Reading the interface of a minibinder for ycf42

The target is ycf42, a putative peroxiredoxin from Mucorineae fungi.

Target sequence: MSILLTESAFDDSVNRKRRRMGETEECAKKPVLSRDNTPVSFMFNPASQVRPNMVAPDFNCAAIIQHEIGRFQLSSLFSTYKAVILFFYEGDFTPISCKDLSLIYHNFERFQSLGAIPVAISTDTEMVHKAFVDQSSLGFNPPFPLVSDTTRSVSRHFNVINSETGMAQRAAFVIDNTRQIRFSFVLEDNRLSHSMDTICTIVSSKITAVQ

Starting binder, 77 residues: MKPNQTTEDEDGTITIRKRLNLFLKSKGILIEVIIEVTGKYDADDDDDDEREKIIDKAYKKVDKKVKKVIKKYDDDD

Predicted complex (target, then binder):
């Protein structure tokens, strides 16, 4: 078996003067080049983005909360939790979505012990979410909200809309209590389980700490 | 380049690409981490368990690398 791994590194020796504290524009940029077909940080673009916004807007949506239709507001959670883990999924009743939600469920107490709450979101209506949980399609009662982004406004802000289907891509975002997106990834396959440890590491790290 | 993708060739070559975004708020720096792992198994051997072991090992290496990056910049705060 041959495995190529790329190291992500910032070469501080090349940019010494630009590493002074508080000089973000001068700290920006230097990619570390890899010669082995496994690029490392060469696409590093600090301060300049064609990427998802790093600020999560507050939002208020219909949702399933403890088996009942209610209203979800992102900002309301930060009186209790230091972080929200926002999990986008493609839609109710699919095998992939059920596996994703089950993985979130099995890690729920772990997230809460770290001061975080998971929140699941799709473009389904709250009536579809209600049917989904009432039919016991998951095999458990979600202890976390299922949010209905029917207008796509939230999914569009996070840049996770599949333009061909109009549904959200499978993705996760760690949002701190200042509504800053601190970590994100898009899921490529059925391997969400390998990402749960990484999410927990990020949530427990100083990266997600509030100043 | 395609972001987060797993591909498998007919000769048993598996390529896993994972892209992550990490925002270092104190430094105002966005880090894009791209990890690509390639593994090979005997495609003539109908052993799904061996293929899954190779994929699983590759994802564990990805996760280890991501944790190292997080820890490196966590110590800078």
């Amino acid at each position: 078996m041959s495995i190529l791994l790329t190291e992500s590194a910032f070469d501080d020796s090349v940019n010494r003067k630009r590493r002074r504290m508080g000089e973000t524009e001068e700290c920006a940029k230097k990619p570390v080049l890899s010669r082995d077909n496994t690029p490392v940080s060469f696409m590093f673009n600090p301060a300049s983005q064609v990427r998802p916004n790093m600020v999560a807007p507050d939002f208020n949506c219909a949702a399933i909360i403890q088996h009942e239709i209610g209203r979800f507001q992102l900002s309301s959670l930060f009186s209790t939790y230091k972080a929200v883990i926002l999990f986008f999924y493609e839609g109710d009743f699919t095998p992939i979505s059920c596996k994703d939600l089950s993985l979130i469920y099995h890690n729920f107490e772990r997230f809460q012990s770290l001061g975080a709450i998971p929140v699941a979101i799709s473009t389904d209506t709250e009536m579809v979410h209600k049917a989904f949980v009432d039919q016991s399609s998951l095999g458990f009662n979600p202890p976390f909200p299922l949010v209905s982004d029917t207008t796509r406004s939230v999914s569009r802000h996070f840049n996770v809309i599949n333009s061909e289907t109009g549904m959200a891509q499978r993705a996760a975002f760690v949002i701190d209590n200042t509504r800053q997106i601190r970590f994100s990834f898009v899921l490529e396959d059925n391997r969400l389980s390998h990402s749960m440890d990484t999410i927990c590491t990020i949530v427990s790290s100083k990266i997600t700490a509030v100043q | 380049m395609k972001p987060n993708q797993t591909t498998e060739d007919e000769d048993g070559t598996i390529t896993i690409r994972k892209r992550l975004n990490l925002f270092l708020k104190s430094k105002g720096i966005l880090i894009e981490v791209i990890i690509e792992v390639t593994g090979k198994y005997d495609a003539d051997d109908d052993d799904d368990d061996e293929r899954e072991k190779i994929i699983d090992k590759a994802y564990k290496k990805v996760d280890k690398k991501v944790k190292k990056v997080i820890k490196k910049y966590d110590d800078d705060d």

The site centres on a target strand around Arg182 to Val186 and a helix around His194 to Ile202. The binder's second strand pairs with that strand, and its helix lies against the target's helix. All structures and outcomes here come from computation, not measurement.

Mutations are always in the binder. Each variant is built on and compared with the reference, the best design so far, initially the starting binder.

Problem: Does the Tyr73→Phe variant hold onto the target as well as before?

Solution: Yes, about as well, by prediction. Neither ring at this helix position makes steady target contact, so removing the hydroxyl breaks no lasting interface bond. The reference stays.

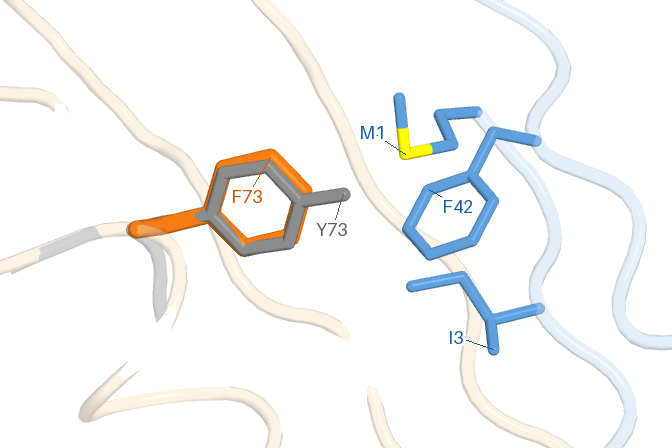
Tyr73→Phe with target Met1, Ile3 and Phe42; close-ups show old side chains gray, new ones orange and target residues blue. These views use one predicted model apiece and draw its polar contacts as dashes; a bond that most other predictions lack is treated as absent in the text.

Problem: If the binder carried Lys25→Pro + Lys27→Gly + Ile29→Glu, would binding get stronger?

Solution: No, predicted binding stays about the same. Loop residue Lys25 gives up a salt bridge to target Asp176 and a hydrogen bond to Thr178, while proline rests against Arg182 and Ile207. Position 27 has no steady contact either way, and strand position 29 loses target Phe44. The pose shifts, and new contacts may offset the losses. The reference stands.

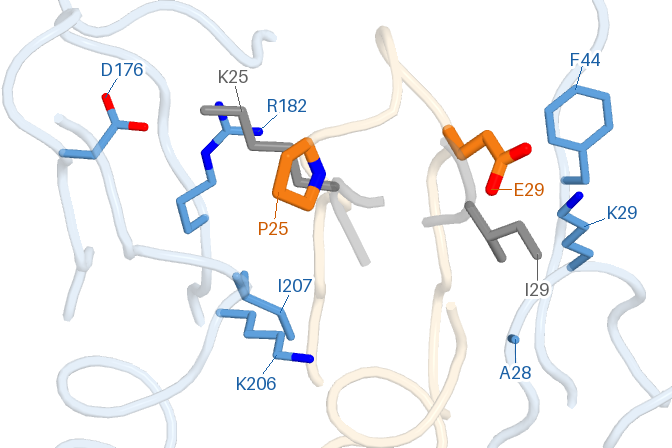
Lys25→Pro and Ile29→Glu with target Phe44, Asp176, Arg182 and Ile207.

Problem: Characterise the effect of Arg19→Asp + Lys25→Trp + Val37→Leu.

Solution: Very unfavourable: predicted binding drops sharply, and no reliable pose emerges. In the reference, strand residue Arg19 only grazes target Phe185 and Val186, and Val37 has no steady contact. The variant reverses the charge at 19 and replaces Lys25's polar tip with a bulky ring, but these effects cannot be separated. It is discarded.

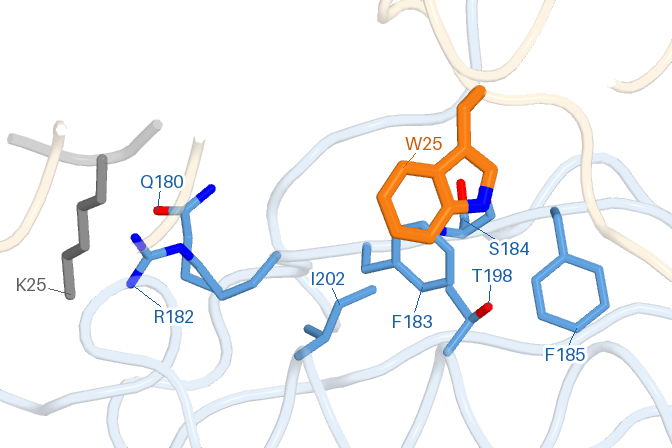
Lys25→Trp with target Gln180, Arg182 and Phe183.

Problem: True or false: with Lys27→His, the binder no longer binds as well as the reference.

Solution: False; it is predicted to bind about as well. Neither residue at this loop position steadily touches the target, which probably explains the tolerance. Lys27 stays.

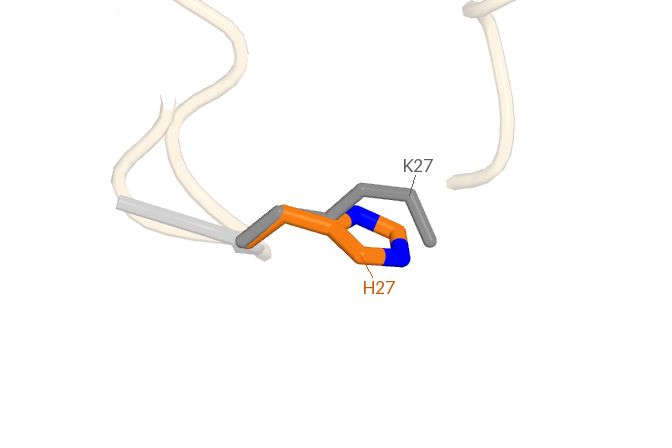
Lys27→His, with no target residue near enough to draw.

Problem: I only have budget for variants that improve binding. Does Arg19→Leu + Leu20→Tyr + Phe23→Tyr qualify?

Solution: It doesn't; predicted binding falls steeply, and the model cannot place the binder confidently. All three mutations lie in the pairing strand, where Leu20 nestles against target Phe183 and Phe185, and Phe23 against Met54 and Arg182. Burying hydroxyls there could be costly, but Arg19 changes too, so the cause is unresolved. None is kept.

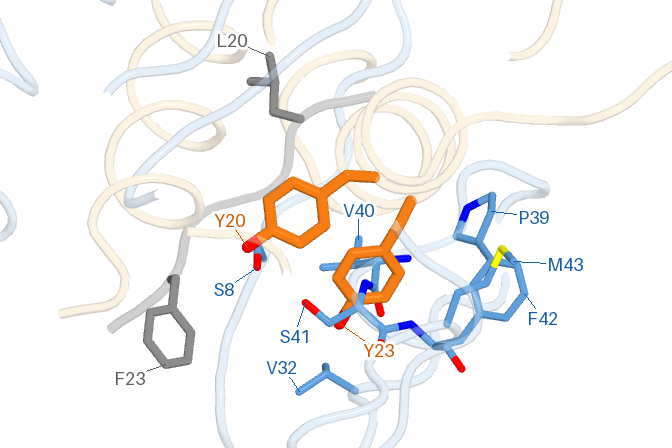
Phe23→Tyr and Leu20→Tyr with target Pro39, Phe42 and Met43.

Problem: Does Arg19→Leu + Phe23→Tyr + Ile54→Val improve complementarity at the interface?

Solution: No, predicted binding is far worse, again without a dependable pose. Helix residue Ile54 has no steady target contact, and Leu20 is intact this time. Suspicion falls on the two mutations shared with the previous variant. The reference is retained.

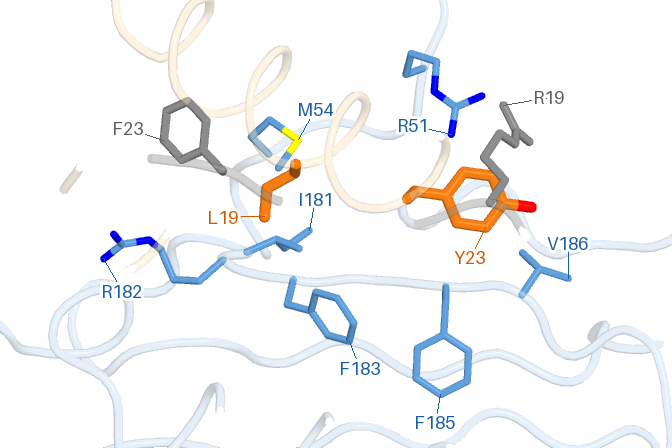
Phe23→Tyr and Arg19→Leu with target Met54, Arg182, Phe185 and Val186.

Problem: Does the Leu22→Arg + Tyr59→Leu + Asp74→Pro variant hold on as well as the reference?

Solution: No, its predicted hold is much weaker and its placement uncertain. Arginine puts a charge where strand residue Leu22 meets target Ile207. Leucine cannot reproduce the hydrogen bond from helix residue Tyr59 to target Asp189, and lacks the ring that lies against Arg191 and His194. Proline may distort the helix end. Any could contribute, and all are dropped.

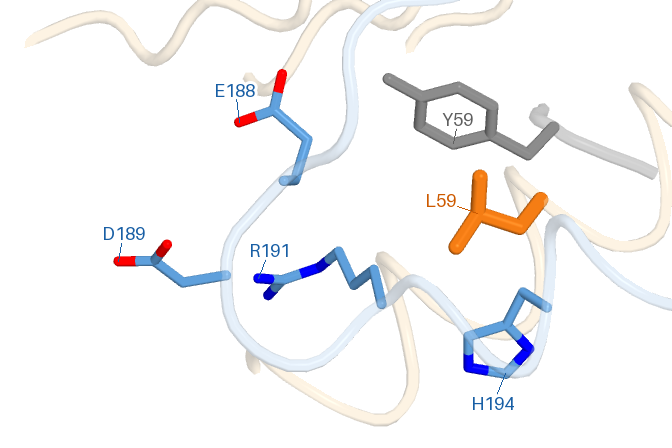
Tyr59→Leu with target Asp189, Arg191 and His194.

Problem: If the binder carried Arg19→Leu alone, would binding get stronger?

Solution: No, it is predicted to weaken greatly, with no trustworthy pose. Arg19's faint contact with target Phe185 and Val186 does not explain this; perhaps it supports the binder's fold or helps set the strand pairing. This mutation could account for both earlier setbacks containing it, so their other mutations remain unjudged. Arg19 stays.

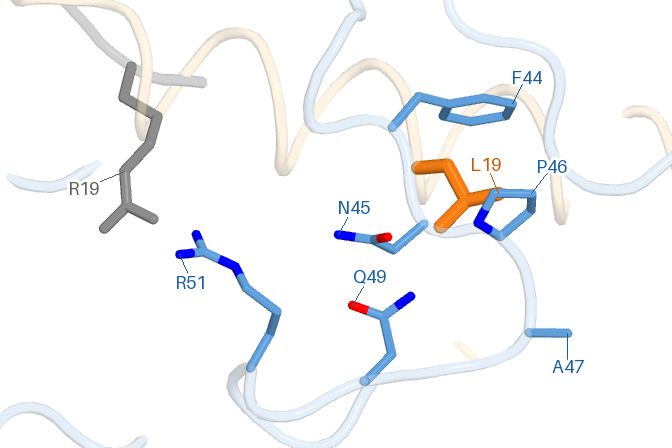
Arg19→Leu with target Phe44, Asn45, Gln49 and Arg51.

Problem: Characterise the effect of Thr6→Ile.

Solution: Neutral: predicted binding is essentially unaltered. In the first strand, Thr6 hydrogen-bonds to target Asp189, which isoleucine, lacking a hydroxyl, only brushes. The shifted pose also loses Lys25's salt bridge. Neither bond seems essential, but Thr6 remains.

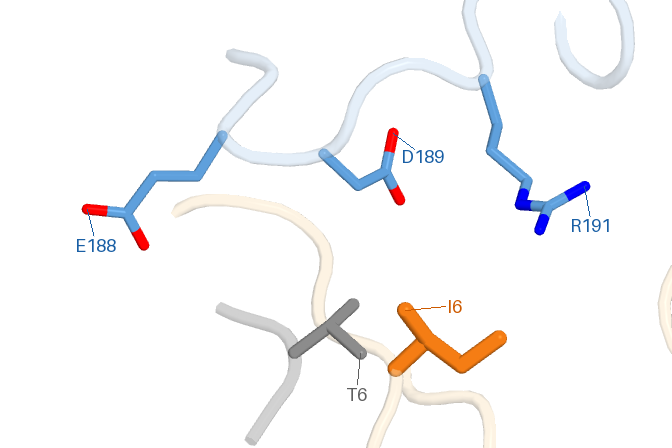
Thr6→Ile with target Glu188, Asp189 and Arg191.

Problem: True or false: with Ile16→Val + Arg19→Leu + Leu30→Phe, the binder no longer binds as well as the reference.

Solution: True; predicted binding is far poorer, and no convincing pose appears. Ile16 has no steady contact, while Leu30, in the third strand, touches target Met54. Since Arg19→Leu is so damaging alone, little can be learned about its companions. The variant is set aside.

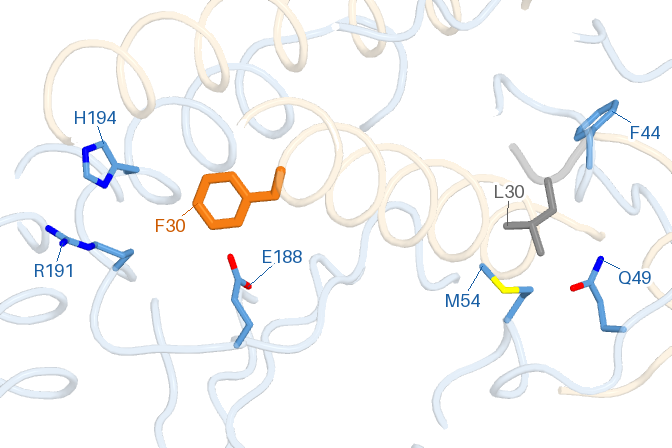
Leu30→Phe with target Phe44, Gln49 and Met54.

Problem: On a budget reserved for improvements, does Asn4→His qualify?

Solution: It doesn't; predicted binding is flat. Asn4, in the first strand, leans on target Val186 and Leu187. Histidine instead pairs with Val186 through its backbone and hydrogen-bonds to Asp189, apparently an even trade. The reference is unchanged.

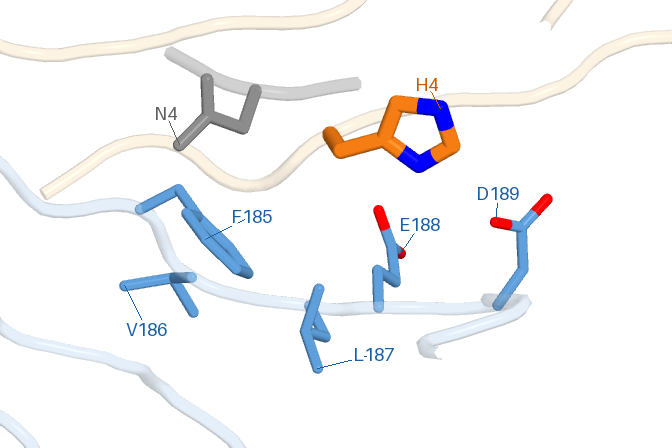
Asn4→His with target Val186, Leu187 and Asp189.

Problem: Does Asn4→Gly improve complementarity?

Solution: No, predicted binding is about the same. Glycine forfeits the side-chain packing but forms a backbone hydrogen bond with target Glu188. Together with the histidine result, this suggests that backbone pairing can substitute for packing here. Asn4 stays.

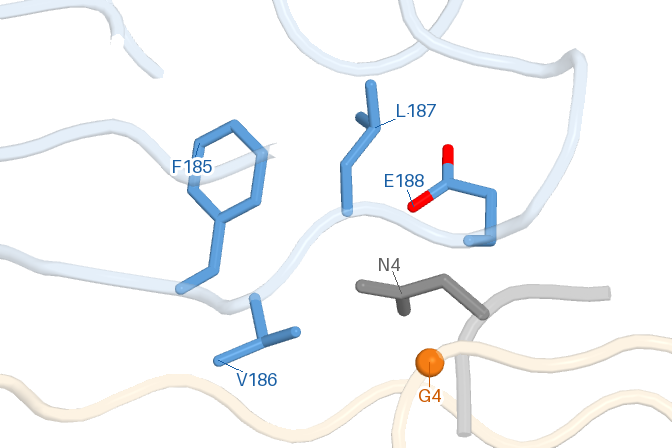
Asn4→Gly with target Val186, Leu187 and Glu188.

Problem: Does the Asp74→Ser variant hold onto the target as well as before?

Solution: Yes, and the prediction is even better. Near the helix end, Asp74 hydrogen-bonds to the backbone of target Lys206 and Ile207, whereas serine simply sits against Ile207. A small, uncharged residue may suit that hydrophobic neighbour better. The pose also shifts, adding contacts from binder Asn4 and Thr6 while losing others, so the gain need not be local. This becomes the reference.

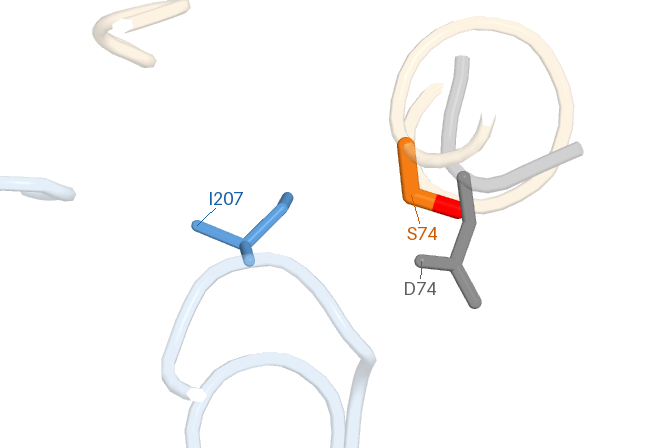
Asp74→Ser with target Ile207.

Problem: If the binder also carried Leu20→Phe, would binding get stronger?

Solution: Yes, it is predicted to strengthen. Leucine touches target Phe183 and Phe185, and phenylalanine only Phe183. Binder Val66 regains contact with target Thr198, while Tyr59 and Asp63 lose hydrogen bonds. These changes do not clearly explain the gain, though ring-against-ring packing may give a snugger fit. The reference now includes Phe20.

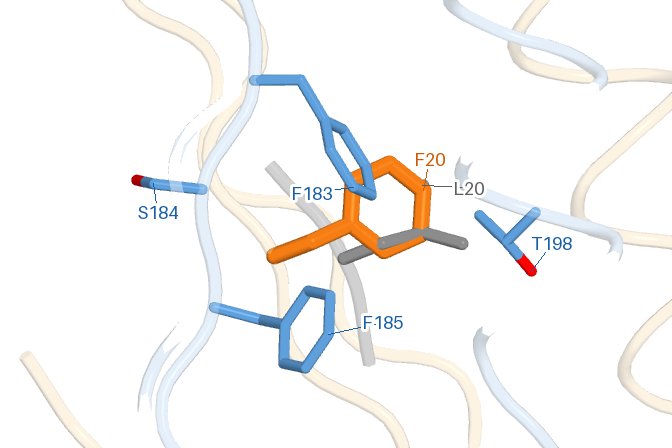
Leu20→Phe with target Phe183, Phe185 and Thr198.

Problem: Characterise the effect of Ile31→Leu + Gly39→Met + Asp63→Glu.

Solution: Favourable: predicted binding improves. In the third strand, Leu31 keeps contact with target Met1 and adds Ile3, while Met39 has no steady contact where glycine skimmed Ala9. In the helix, Asp63 sits near the like-charged target Asp197. The longer glutamate packs against Asp197 and Thr198 and hydrogen-bonds to Thr198's side chain and backbone. Extra reach and extra packing may both help, but neither is isolated. All three are carried forward.

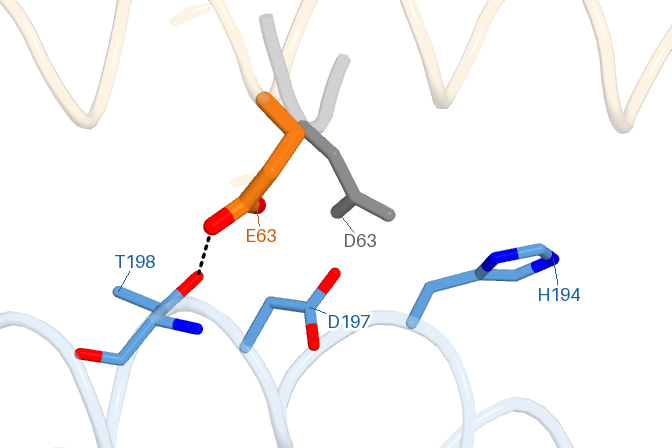
Asp63→Glu with target His194, Asp197 and Thr198.

The best design overall carries Leu20→Phe + Ile31→Leu + Gly39→Met + Asp63→Glu + Asp74→Ser. It is predicted to bind far better than the starting binder, with a confidently modelled interface.

Final sequence: MKPNQTTEDEDGTITIRKRFNLFLKSKGILLEVIIEVTMKYDADDDDDDEREKIIDKAYKKVEKKVKKVIKKYSDDD

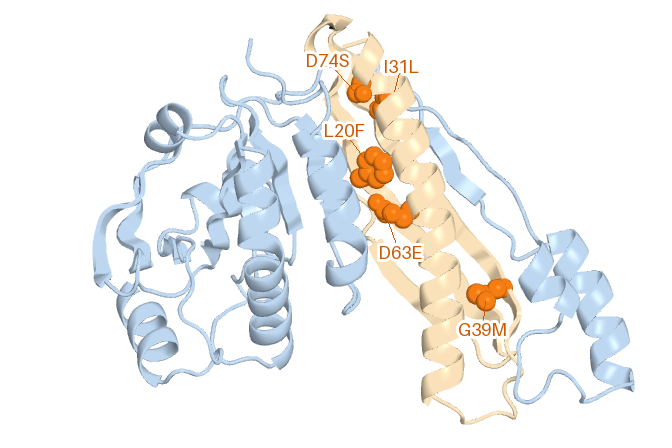
The final complex, with target pale blue, binder pale orange and side chains that differ from the start as orange spheres.

For this target, the predictions favour a binder strand whose backbone pairs with target Arg182 and Ser184 through positions 23 and 21. Hydrophobic side chains flank that pairing: Phe20 against target Phe183, Leu22 against Ile207 and Phe23 against Met54. Along the binder helix, the best model has Tyr59 on target Arg191 and His194, Glu63 bonding to Thr198, Ile70 on Ile202 and a small, neutral Ser74 beside Ile207. Of these side chains, only Phe20 and Ser74 are supported by single mutations.

Binder positions 4, 6, 27 and 73 tolerate the substitutions tried, without predicted gain. Avoid replacing Arg19, especially with leucine: despite its slight target contact, every variant lacking it loses a reliable pose. The combination Leu22→Arg + Tyr59→Leu + Asp74→Pro is also strongly disfavoured.